A binder for this site on a response regulatory domain-containing protein from Cyanobacteriota has two kinds of chemistry to satisfy at once. The target's helices expose a patch of mostly nonpolar side chains, bordered by aspartates and glutamates. Covering nonpolar surface is generally favorable, but taking water away from a carboxylate is costly unless a partner replaces it.

The target sequence is: MNSSKFSEQPIVLAVDDSIDNLTLMECQLEAVTSCAVVTATTGQAALQLAQHQLPDLILLDILLPDLSGIEVARQLRQFALTAKIPIVALTALARDEDRDRILSAGCNDYLSKPYDLDDLFEVVTRHLPQHSLL

The starting design, an 81-residue minibinder, is: MSEEEKRRAIIKRQIRFLKNVVKEAKKYIKRAFKRLRKEAKKAGGVTKERILKKIKMKKRGKKKLLEVLRRHIRELEALLQ

This is the structural model for those sequences.
């Protein structure tokens, strides 16, 4: 079976330790994209899902219960299959030093909390592949 | 507490959370559009038309989010039937 035709839907991996936040993010993503959403509540689950699902974009909360999101990003960059997946860090951290640490860990962008639907739409469309354009 | 009772409690909590999100989104829509309509009323010509177009676009995005939230609530409520 030719799976490339049936896998045109982008996959977004959303990582946050709050189920309420993940539910809201799923609704927001559904409102502004046609992507499939997979969710994780820990850094270890995020690493496992990224390797198995090979998402097209990762929305990664920096503060997780088991691993820092910074460490998750570093590990994703070490594996060939996940090394190029865009990562957007979700952070309440406002300092320039924190931004530098996020980007140095391999994140492609960041999104400051709290964010609204327009903020999420802009960052997601900037990093999603253009598979669905046709 | 049984696993089924735990699952139902989680679903009920999620419904409450999403209903609160709907409530807050509706309040935000009212406030933001009231402000933009005031600006459009003070403006004339091309500027007024630009503001009204902006209102229409923002309204569409927020309306879509409300539709998605309400659908998710209905799906969760169906699991409790």
């Amino acid at each position: 079976m030719n799976s490339s035709k049936f896998s045109e839907q982008p996959i977004v991996l959303a990582v946050d330790d709050s189920i309420d936040n993940l539910t809201l993010m799923e609704c927001q993503l559904e409102a502004v994209t046609s992507c499939a959403v997979v969710t994780a509540t820990t850094g270890q689950a995020a690493l496992q899902l990224a390797q198995h699902q090979l998402p097209d974009l990762i929305l990664l909360d920096i503060l997780l219960p088991d691993l820092s999101g910074i460490e998750v990003a570093r590990q994703l960059r070490q594996f060939a299959l996940t090394a190029k997946i865009p990562i957007v860090a979700l952070t309440a951290l406002a300092r320039d030093e924190d931004r530098d640490r996020i980007l140095s860990a391999g994140c492609n962008d960041y999104l400051s909390k709290p964010y609204d639907l327009d903020d999420l739409f802009e960052v997601v469309t900037r990093h999603l592949p253009q598979h669905s354009l046709l | 507490m049984s696993e089924e009772e735990k699952r139902r409690a989680i679903i009920k909590r999620q419904i409450r959370f999403l209903k609160n999100v709907v409530k807050e989104a509706k309040k935000y829509i009212k406030r933001a559009f009231k402000r933009l309509r005031k600006e459009a009323k003070k403006a004339g010509g091309v500027t007024k038309e630009r503001i009204l177009k902006k209102i229409k676009m923002k309204k569409r995005g927020k309306k879509k989010l409300l539709e998605v939230l309400r659908r998710h609530i209905r799906e969760l409520e169906a699991l409790l039937q």

All structures and binding outcomes here are computed, not measured.

At the start, the binder's first helix lays Phe17 and Leu18 against target Asp20, Thr23 and Leu24. Its second helix gathers Leu65, Val68, Leu69 and His72 around target Cys27. Binder Arg13, Lys58 and Arg71 form salt bridges with target Asp20, Asp118 and Glu30, respectively. Every mutation is in the binder, and each mutant is built on and compared with the baseline, the best design up to that point.

## Mutant 1: p.His72Lys

The p.His72Lys change is predicted to help binding greatly. In the second helix, histidine rests against target Cys27 and hydrogen-bonds to Glu30. Lysine gives up that hydrogen bond, keeps Cys27 and also reaches target Thr23. Its long, flexible chain probably fits this surface better while bringing a positive charge to an acidic neighborhood. This mutant becomes the baseline.

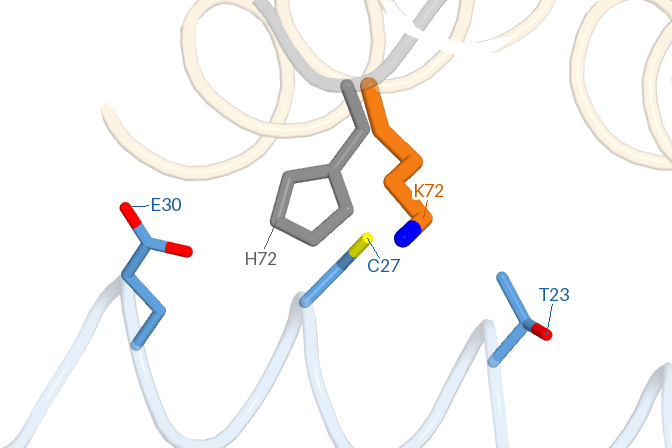
The p.His72Lys mutation, with the old side chain in gray, the new one in orange, and target Thr23, Cys27 and Glu30 in blue. Only one of the repeated predictions is pictured each time, with dashes for its possible hydrogen bonds; some don't hold up in repeat predictions, and the text doesn't count them.

## Mutant 2: p.Lys72Val

The computed binding call for p.Lys72Val is a large loss. Lysine spans target Thr23 and Cys27, whereas the valine mutant cannot be placed reliably on the target. Short, branched and uncharged, valine plausibly lacks both the reach and the charge that suit this spot. Lys72 stays.

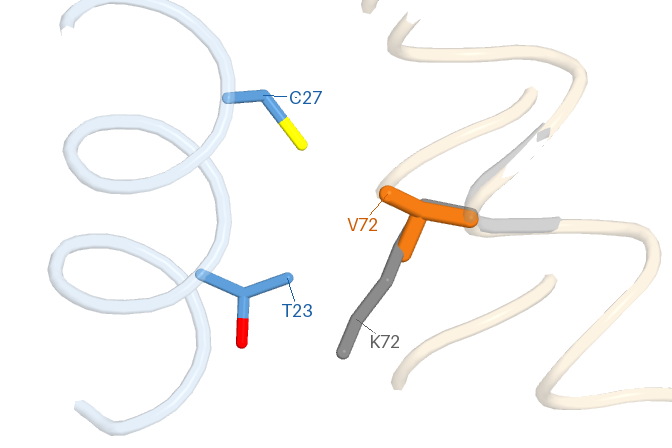
The p.Lys72Val mutant laid onto the earlier design's pose, with target Thr23 and Cys27.

## Mutant 3: p.Leu65Arg

With p.Leu65Arg, the predicted affinity of the binder for the target falls sharply. This second-helix leucine nestles among target Cys27, Gln28, Ala31 and Leu117, and with arginine no trustworthy complex emerges. The likely problem is the cost of burying a charge in largely nonpolar surroundings. The baseline keeps leucine.

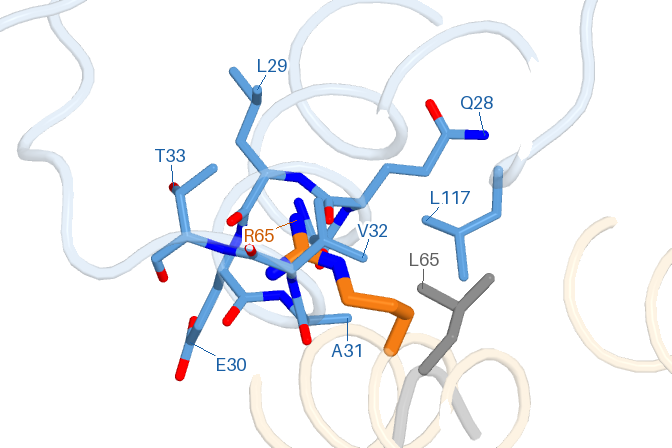
The p.Leu65Arg mutant laid onto the earlier pose, with target residues including Cys27, Gln28, Ala31 and Leu117.

## Mutant 4: p.Val68Phe

The p.Val68Phe change is expected to hurt binding badly. Valine, on the second helix, fits against target Cys27, Glu30 and Ala31; phenylalanine leaves the binder's placement uncertain. The ring may be too bulky for a place where the helices approach closely, and it is not kept.

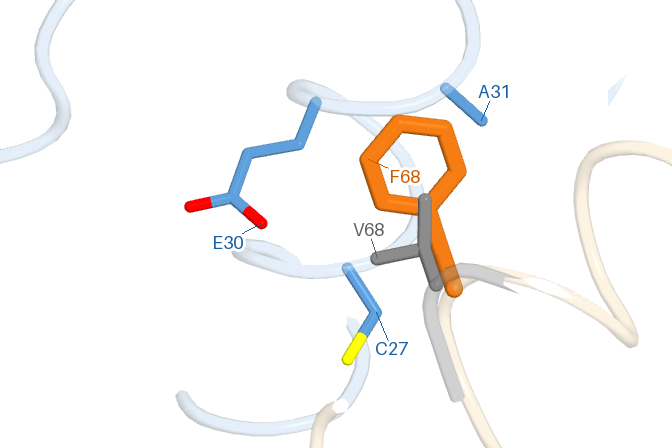
The p.Val68Phe mutation beside target Cys27, Glu30 and Ala31.

## Mutant 5: p.Phe17Ile

For p.Phe17Ile, the binding prediction is a large loss. The first-helix phenylalanine covers target Asp20 and Leu24, and the isoleucine mutant has no dependable bound arrangement. Isoleucine may lose the ring's broad contact while offering nothing polar to the aspartate. The baseline is unchanged.

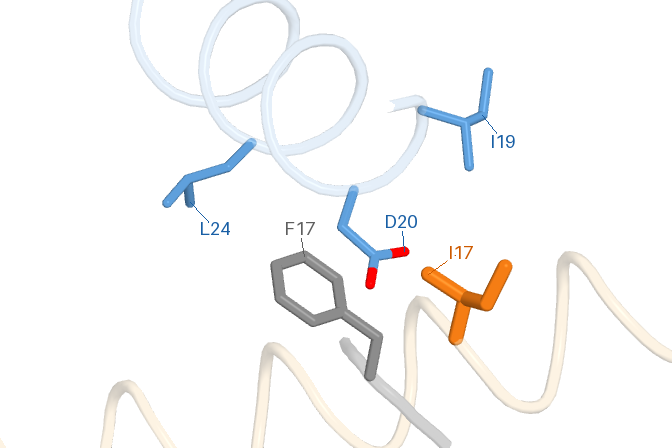
The p.Phe17Ile mutation beside target Ile19, Asp20 and Leu24.

## Mutant 6: p.Leu65Phe

With p.Leu65Phe, modelled affinity stays about where it was. Phenylalanine retains leucine's contacts with target Cys27, Gln28, Ala31 and Leu117 and adds Leu24. There appears to be room for a larger nonpolar group, but the added contact brings no clear benefit, so leucine remains.

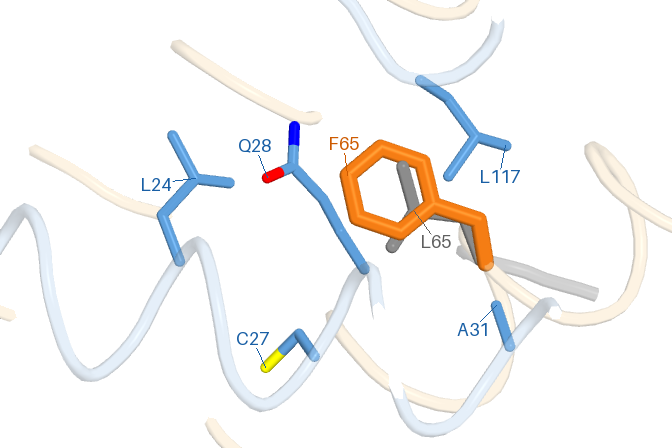
The p.Leu65Phe mutation among target Leu24, Cys27, Gln28, Ala31 and Leu117.

## Mutant 7: p.Lys72Tyr

The p.Lys72Tyr change severely hurts predicted binding. Lysine's packing on target Thr23 and Cys27 gives way to a model too uncertain to interpret. Tyrosine is long but stiff and neutral, which suggests that size alone cannot replace lysine. Lys72 is retained.

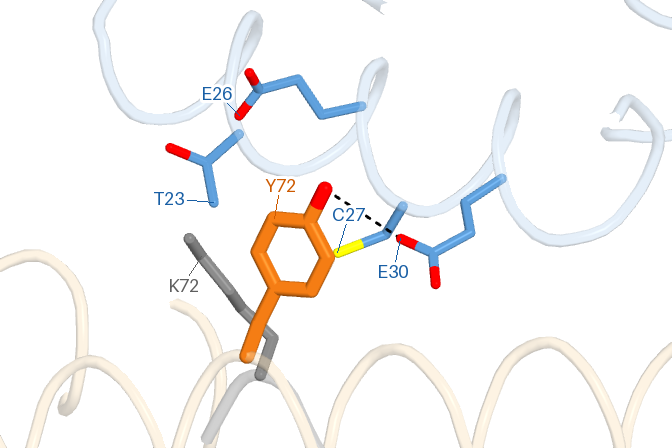
The p.Lys72Tyr mutation near target Thr23, Glu26, Cys27 and Glu30.

## Mutant 8: p.Lys62Ser and p.Lys72Glu

The computed call for p.Lys62Ser with p.Lys72Glu is a large loss of binding. In the baseline's second helix, Lys62 forms a salt bridge with target Asp118, and Lys72 lies against target Thr23 and Cys27. The double mutant finds no convincing placement and is set aside. Removing two positive charges and adding a negative one probably suits this acidic surface poorly, though the two mutations' shares cannot be separated.

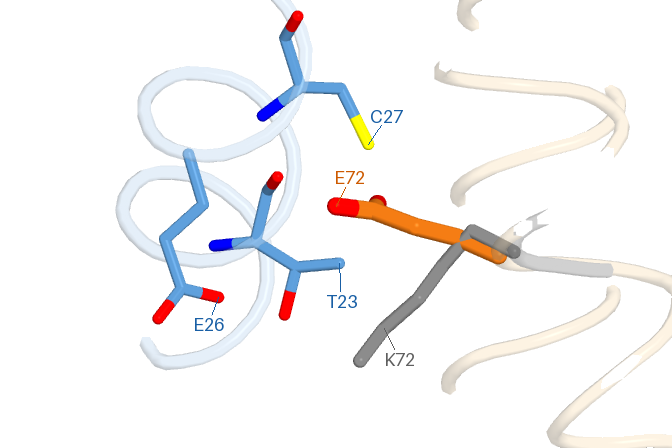
The p.Lys72Glu mutation, with the mutant laid onto the earlier pose, near target Thr23, Glu26 and Cys27.

## Mutant 9: p.Phe17Val and p.Lys72Ala

With p.Phe17Val and p.Lys72Ala, expected affinity falls steeply. The ring over target Asp20 and Leu24 and the lysine over target Thr23 and Cys27 both become much shorter side chains, and no reliable complex results. Packing may suffer on both helices, but neither mutation is tested alone. The baseline stands.

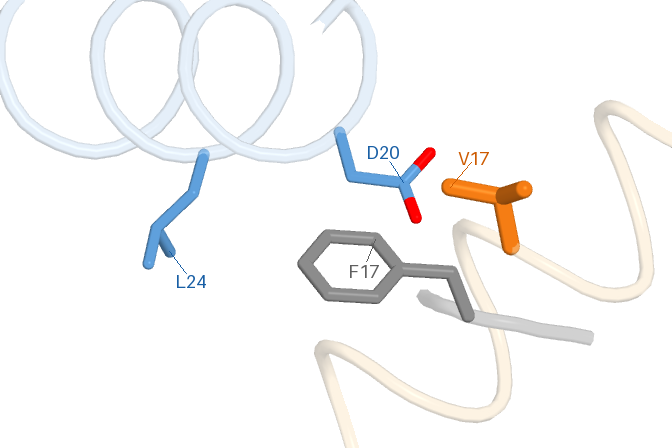
The p.Phe17Val mutation beside target Asp20 and Leu24.

## Mutant 10: p.Leu65Tyr

The p.Leu65Tyr change is roughly neutral for predicted binding. Like leucine, tyrosine contacts target Cys27, Gln28, Ala31 and Leu117. Read alongside phenylalanine and arginine, this suggests that the position accepts various large, uncharged, mostly hydrophobic side chains. Leucine stays.

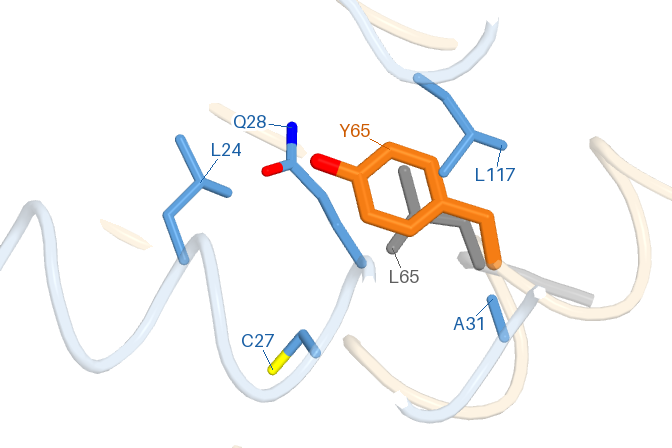
The p.Leu65Tyr mutation among target Leu24, Cys27, Gln28, Ala31 and Leu117.

## Mutant 11: p.Ile29Tyr

The modelled binding call for p.Ile29Tyr is a gain. This first-helix isoleucine has no consistent target contact, and tyrosine only grazes target Leu117. Elsewhere, binder Tyr28 now packs against Asp116 in a target loop, while binder Lys64 loses target Ala31 and binder Leu65 loses target Cys27 and Leu117. The benefit may therefore be indirect, arising from how the neighbors sit. Tyr29 joins Lys72 in the baseline.

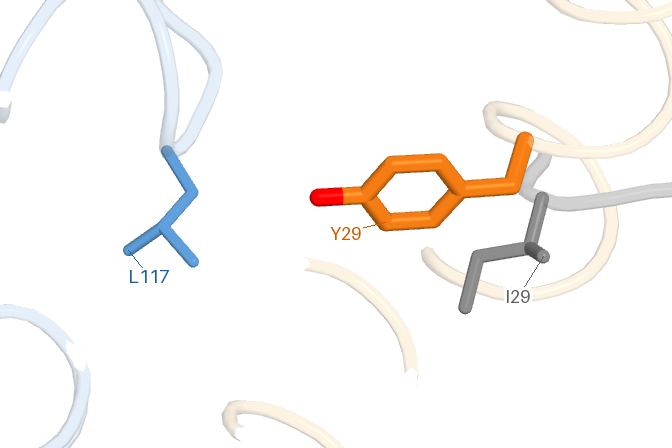
The p.Ile29Tyr mutation near target Leu117.

## Mutant 12: p.Met57Arg

With p.Met57Arg, computed affinity is essentially unmoved. The second-helix methionine makes no lasting contact, and arginine merely brushes target Asp118. A loose approach between opposite charges often earns little in water, which may be the case here. Methionine is kept.

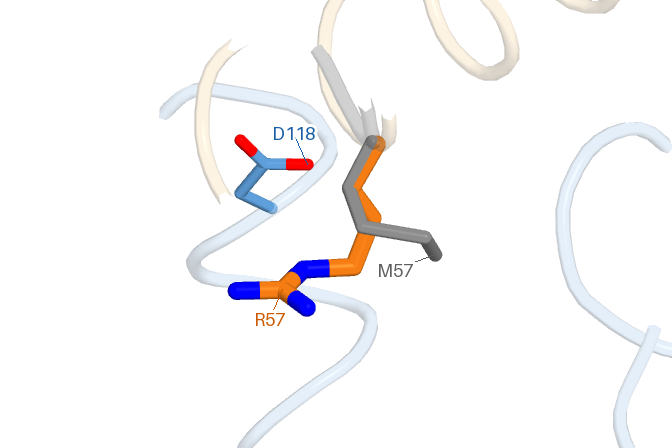
The p.Met57Arg mutation near target Asp118.

## Mutant 13: p.Val68Leu

The p.Val68Leu change is predicted to hurt binding. Leucine meets the same target residues as valine: Cys27, Glu30 and Ala31. Binder Lys64 and Leu65 regain target Ala31 and Cys27, respectively, but binder Lys72 loses its contact with Cys27. Given the larger loss with phenylalanine, extra bulk here seems to disturb the seating of the helix. Valine remains.

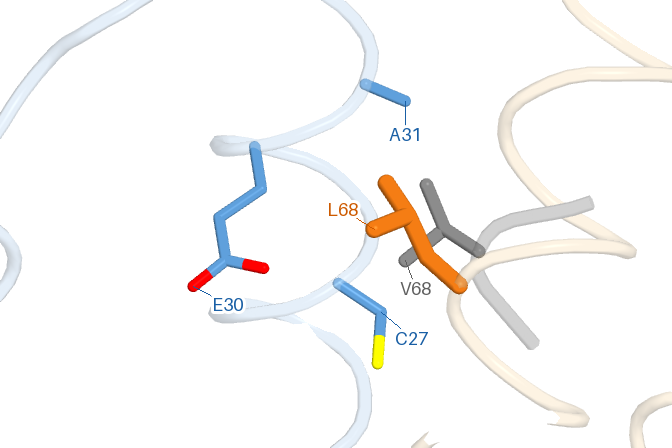
The p.Val68Leu mutation beside target Cys27, Glu30 and Ala31.

## Mutant 14: p.Lys72Arg

For p.Lys72Arg, the binding prediction is no appreciable change. In this baseline, lysine packs against target Cys27; arginine does too and adds salt bridges to target Glu26 and Glu30. Those bridges bring no evident advantage, perhaps because either long, positive side chain already supplies what matters. Lysine stays.

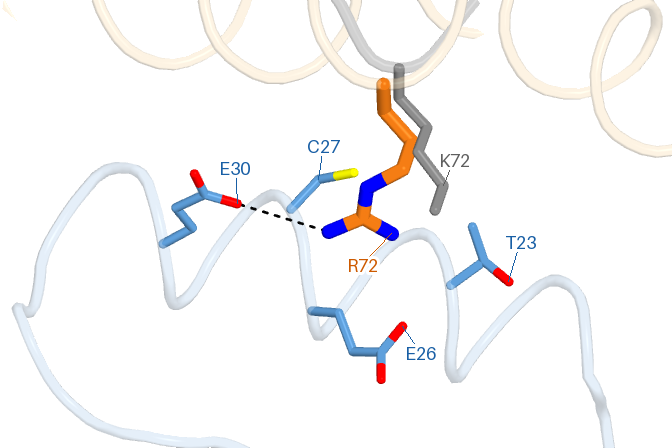
The p.Lys72Arg mutation near target Thr23, Glu26, Cys27 and Glu30.

## Mutant 15: p.Phe17Thr and p.Leu76Phe

With p.Phe17Thr and p.Leu76Phe, predicted affinity rises. Where phenylalanine covers target Asp20 and Leu24, threonine contacts Asp20 and Thr23, and the binder shifts on the target. Binder Asn20 gains a hydrogen bond to target Asp20, binder Val21 settles onto target Thr23 and Leu24, and binder Arg13 loses its salt bridge. Position 76, in the second helix, has no steady partner on the target before or after.

A small polar residue at 17 may let the first helix reseat, but an indirect effect of Phe76 cannot be excluded, so the credit belongs to the pair. Both enter the baseline.

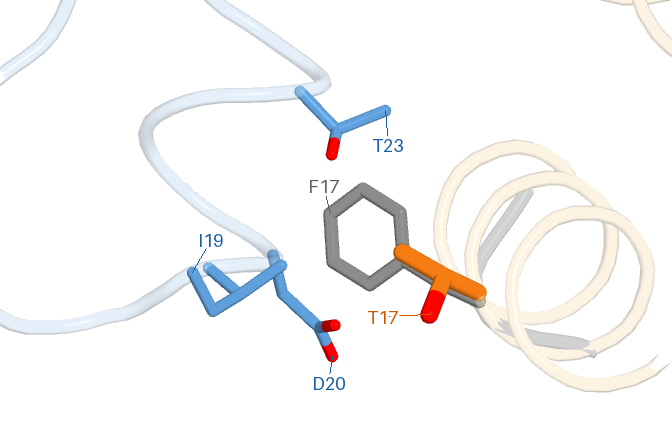
The p.Phe17Thr mutation, with the old binder laid onto the new pose, beside target Ile19, Asp20 and Thr23.

## Mutant 16: p.Asn20Arg and p.Gly61Met

Together, p.Asn20Arg and p.Gly61Met hurt modelled binding. On the first helix, arginine replaces asparagine's hydrogen bond to target Asp20 with packing and a salt bridge. On the second, glycine scarcely reaches target Leu117, whereas methionine lies against Leu117, Asp118 and Phe121. These richer contacts do not explain the loss, and neither mutation can be singled out. Both are dropped.

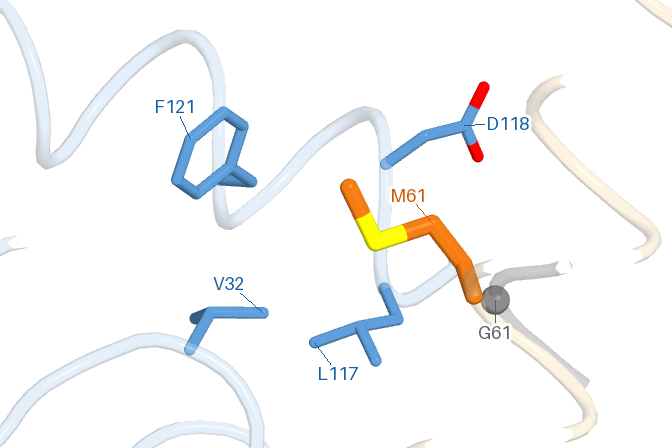
The p.Gly61Met mutation among target Val32, Leu117, Asp118 and Phe121.

## Mutant 17: p.Gln14Leu

The computed binding call for p.Gln14Leu is a loss. The first-helix glutamine has no regular contact, while leucine packs against target Ile19 and Asp20 and the binder moves. Binder Arg13 regains its salt bridge to target Asp20, binder Thr17 hydrogen-bonds to that aspartate, and binder Lys64 returns to target Ala31. In exchange, binder Thr17 and Val21 lose target Thr23, and binder Asn20 loses its hydrogen bond. The new contact seems to draw the helix out of a better arrangement. Glutamine stays.

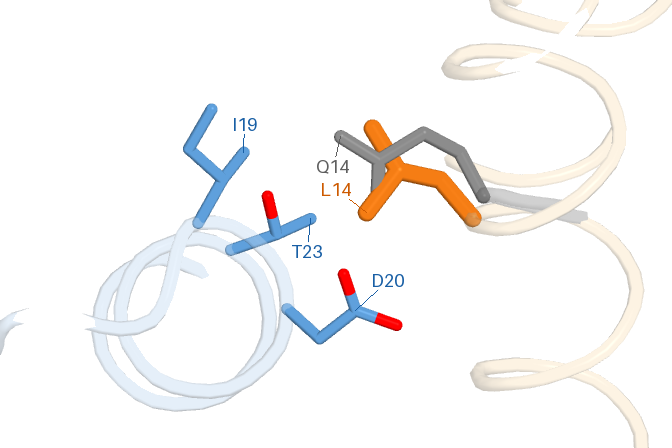
The p.Gln14Leu mutation, with the old binder laid onto the new pose, beside target Ile19, Asp20 and Thr23.

## What the predictions favor

The best design overall is mutant 15, which carries p.Phe17Thr, p.Ile29Tyr, p.His72Lys and p.Leu76Phe. It is predicted to bind far better than the start, and its interface is modelled with confidence.

Its sequence is: MSEEEKRRAIIKRQIRTLKNVVKEAKKYYKRAFKRLRKEAKKAGGVTKERILKKIKMKKRGKKKLLEVLRRKIREFEALLQ

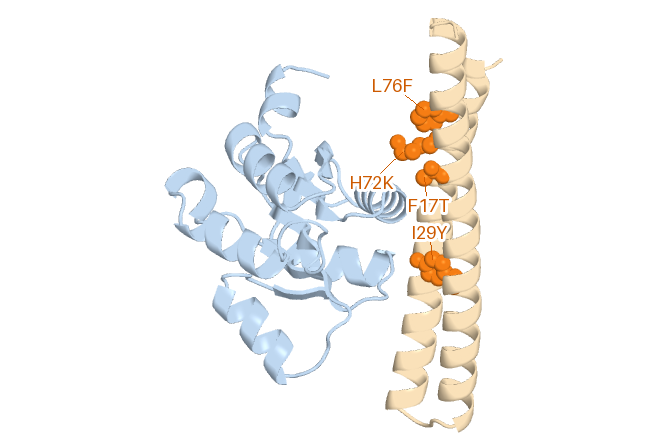
The whole final complex, with the target in pale blue, the binder in pale orange, and side chains that differ from the start as orange spheres.

The predictions favor a hydrophobic center, with binder Leu65, Val68 and Leu69 covering the target helix around Leu24, Cys27 and Ala31, and binder Leu18 and Val21 meeting target Thr23. Position 65 accepts leucine, phenylalanine or tyrosine, while position 68 does best with compact valine.

Around that center, they favor positive and polar partners for the target's acids. The clearest preference is for a long, flexible, positive side chain at 72, either lysine or arginine. In the final complex, binder Arg71 and Lys72 pair with target Glu30, and binder Lys58 pairs with target Asp116 and Asp118, with binder Met57 also resting on Asp118. Tyrosine is preferred to isoleucine at 29, where it joins binder Tyr28 against target Asp116. Binder Thr17 and Asn20 meet target Asp20, although threonine is supported only in combination with Phe76.

The predictions argue against arginine at 65, extra bulk at 68, valine or tyrosine at 72, isoleucine at 17 and leucine at 14. They also disfavor, as pairs, Ser62 with Glu72, Val17 with Ala72, and Arg20 with Met61. Added contacts alone do not assure better predicted binding on this target, so each side chain is best judged by how the whole interface sits around it.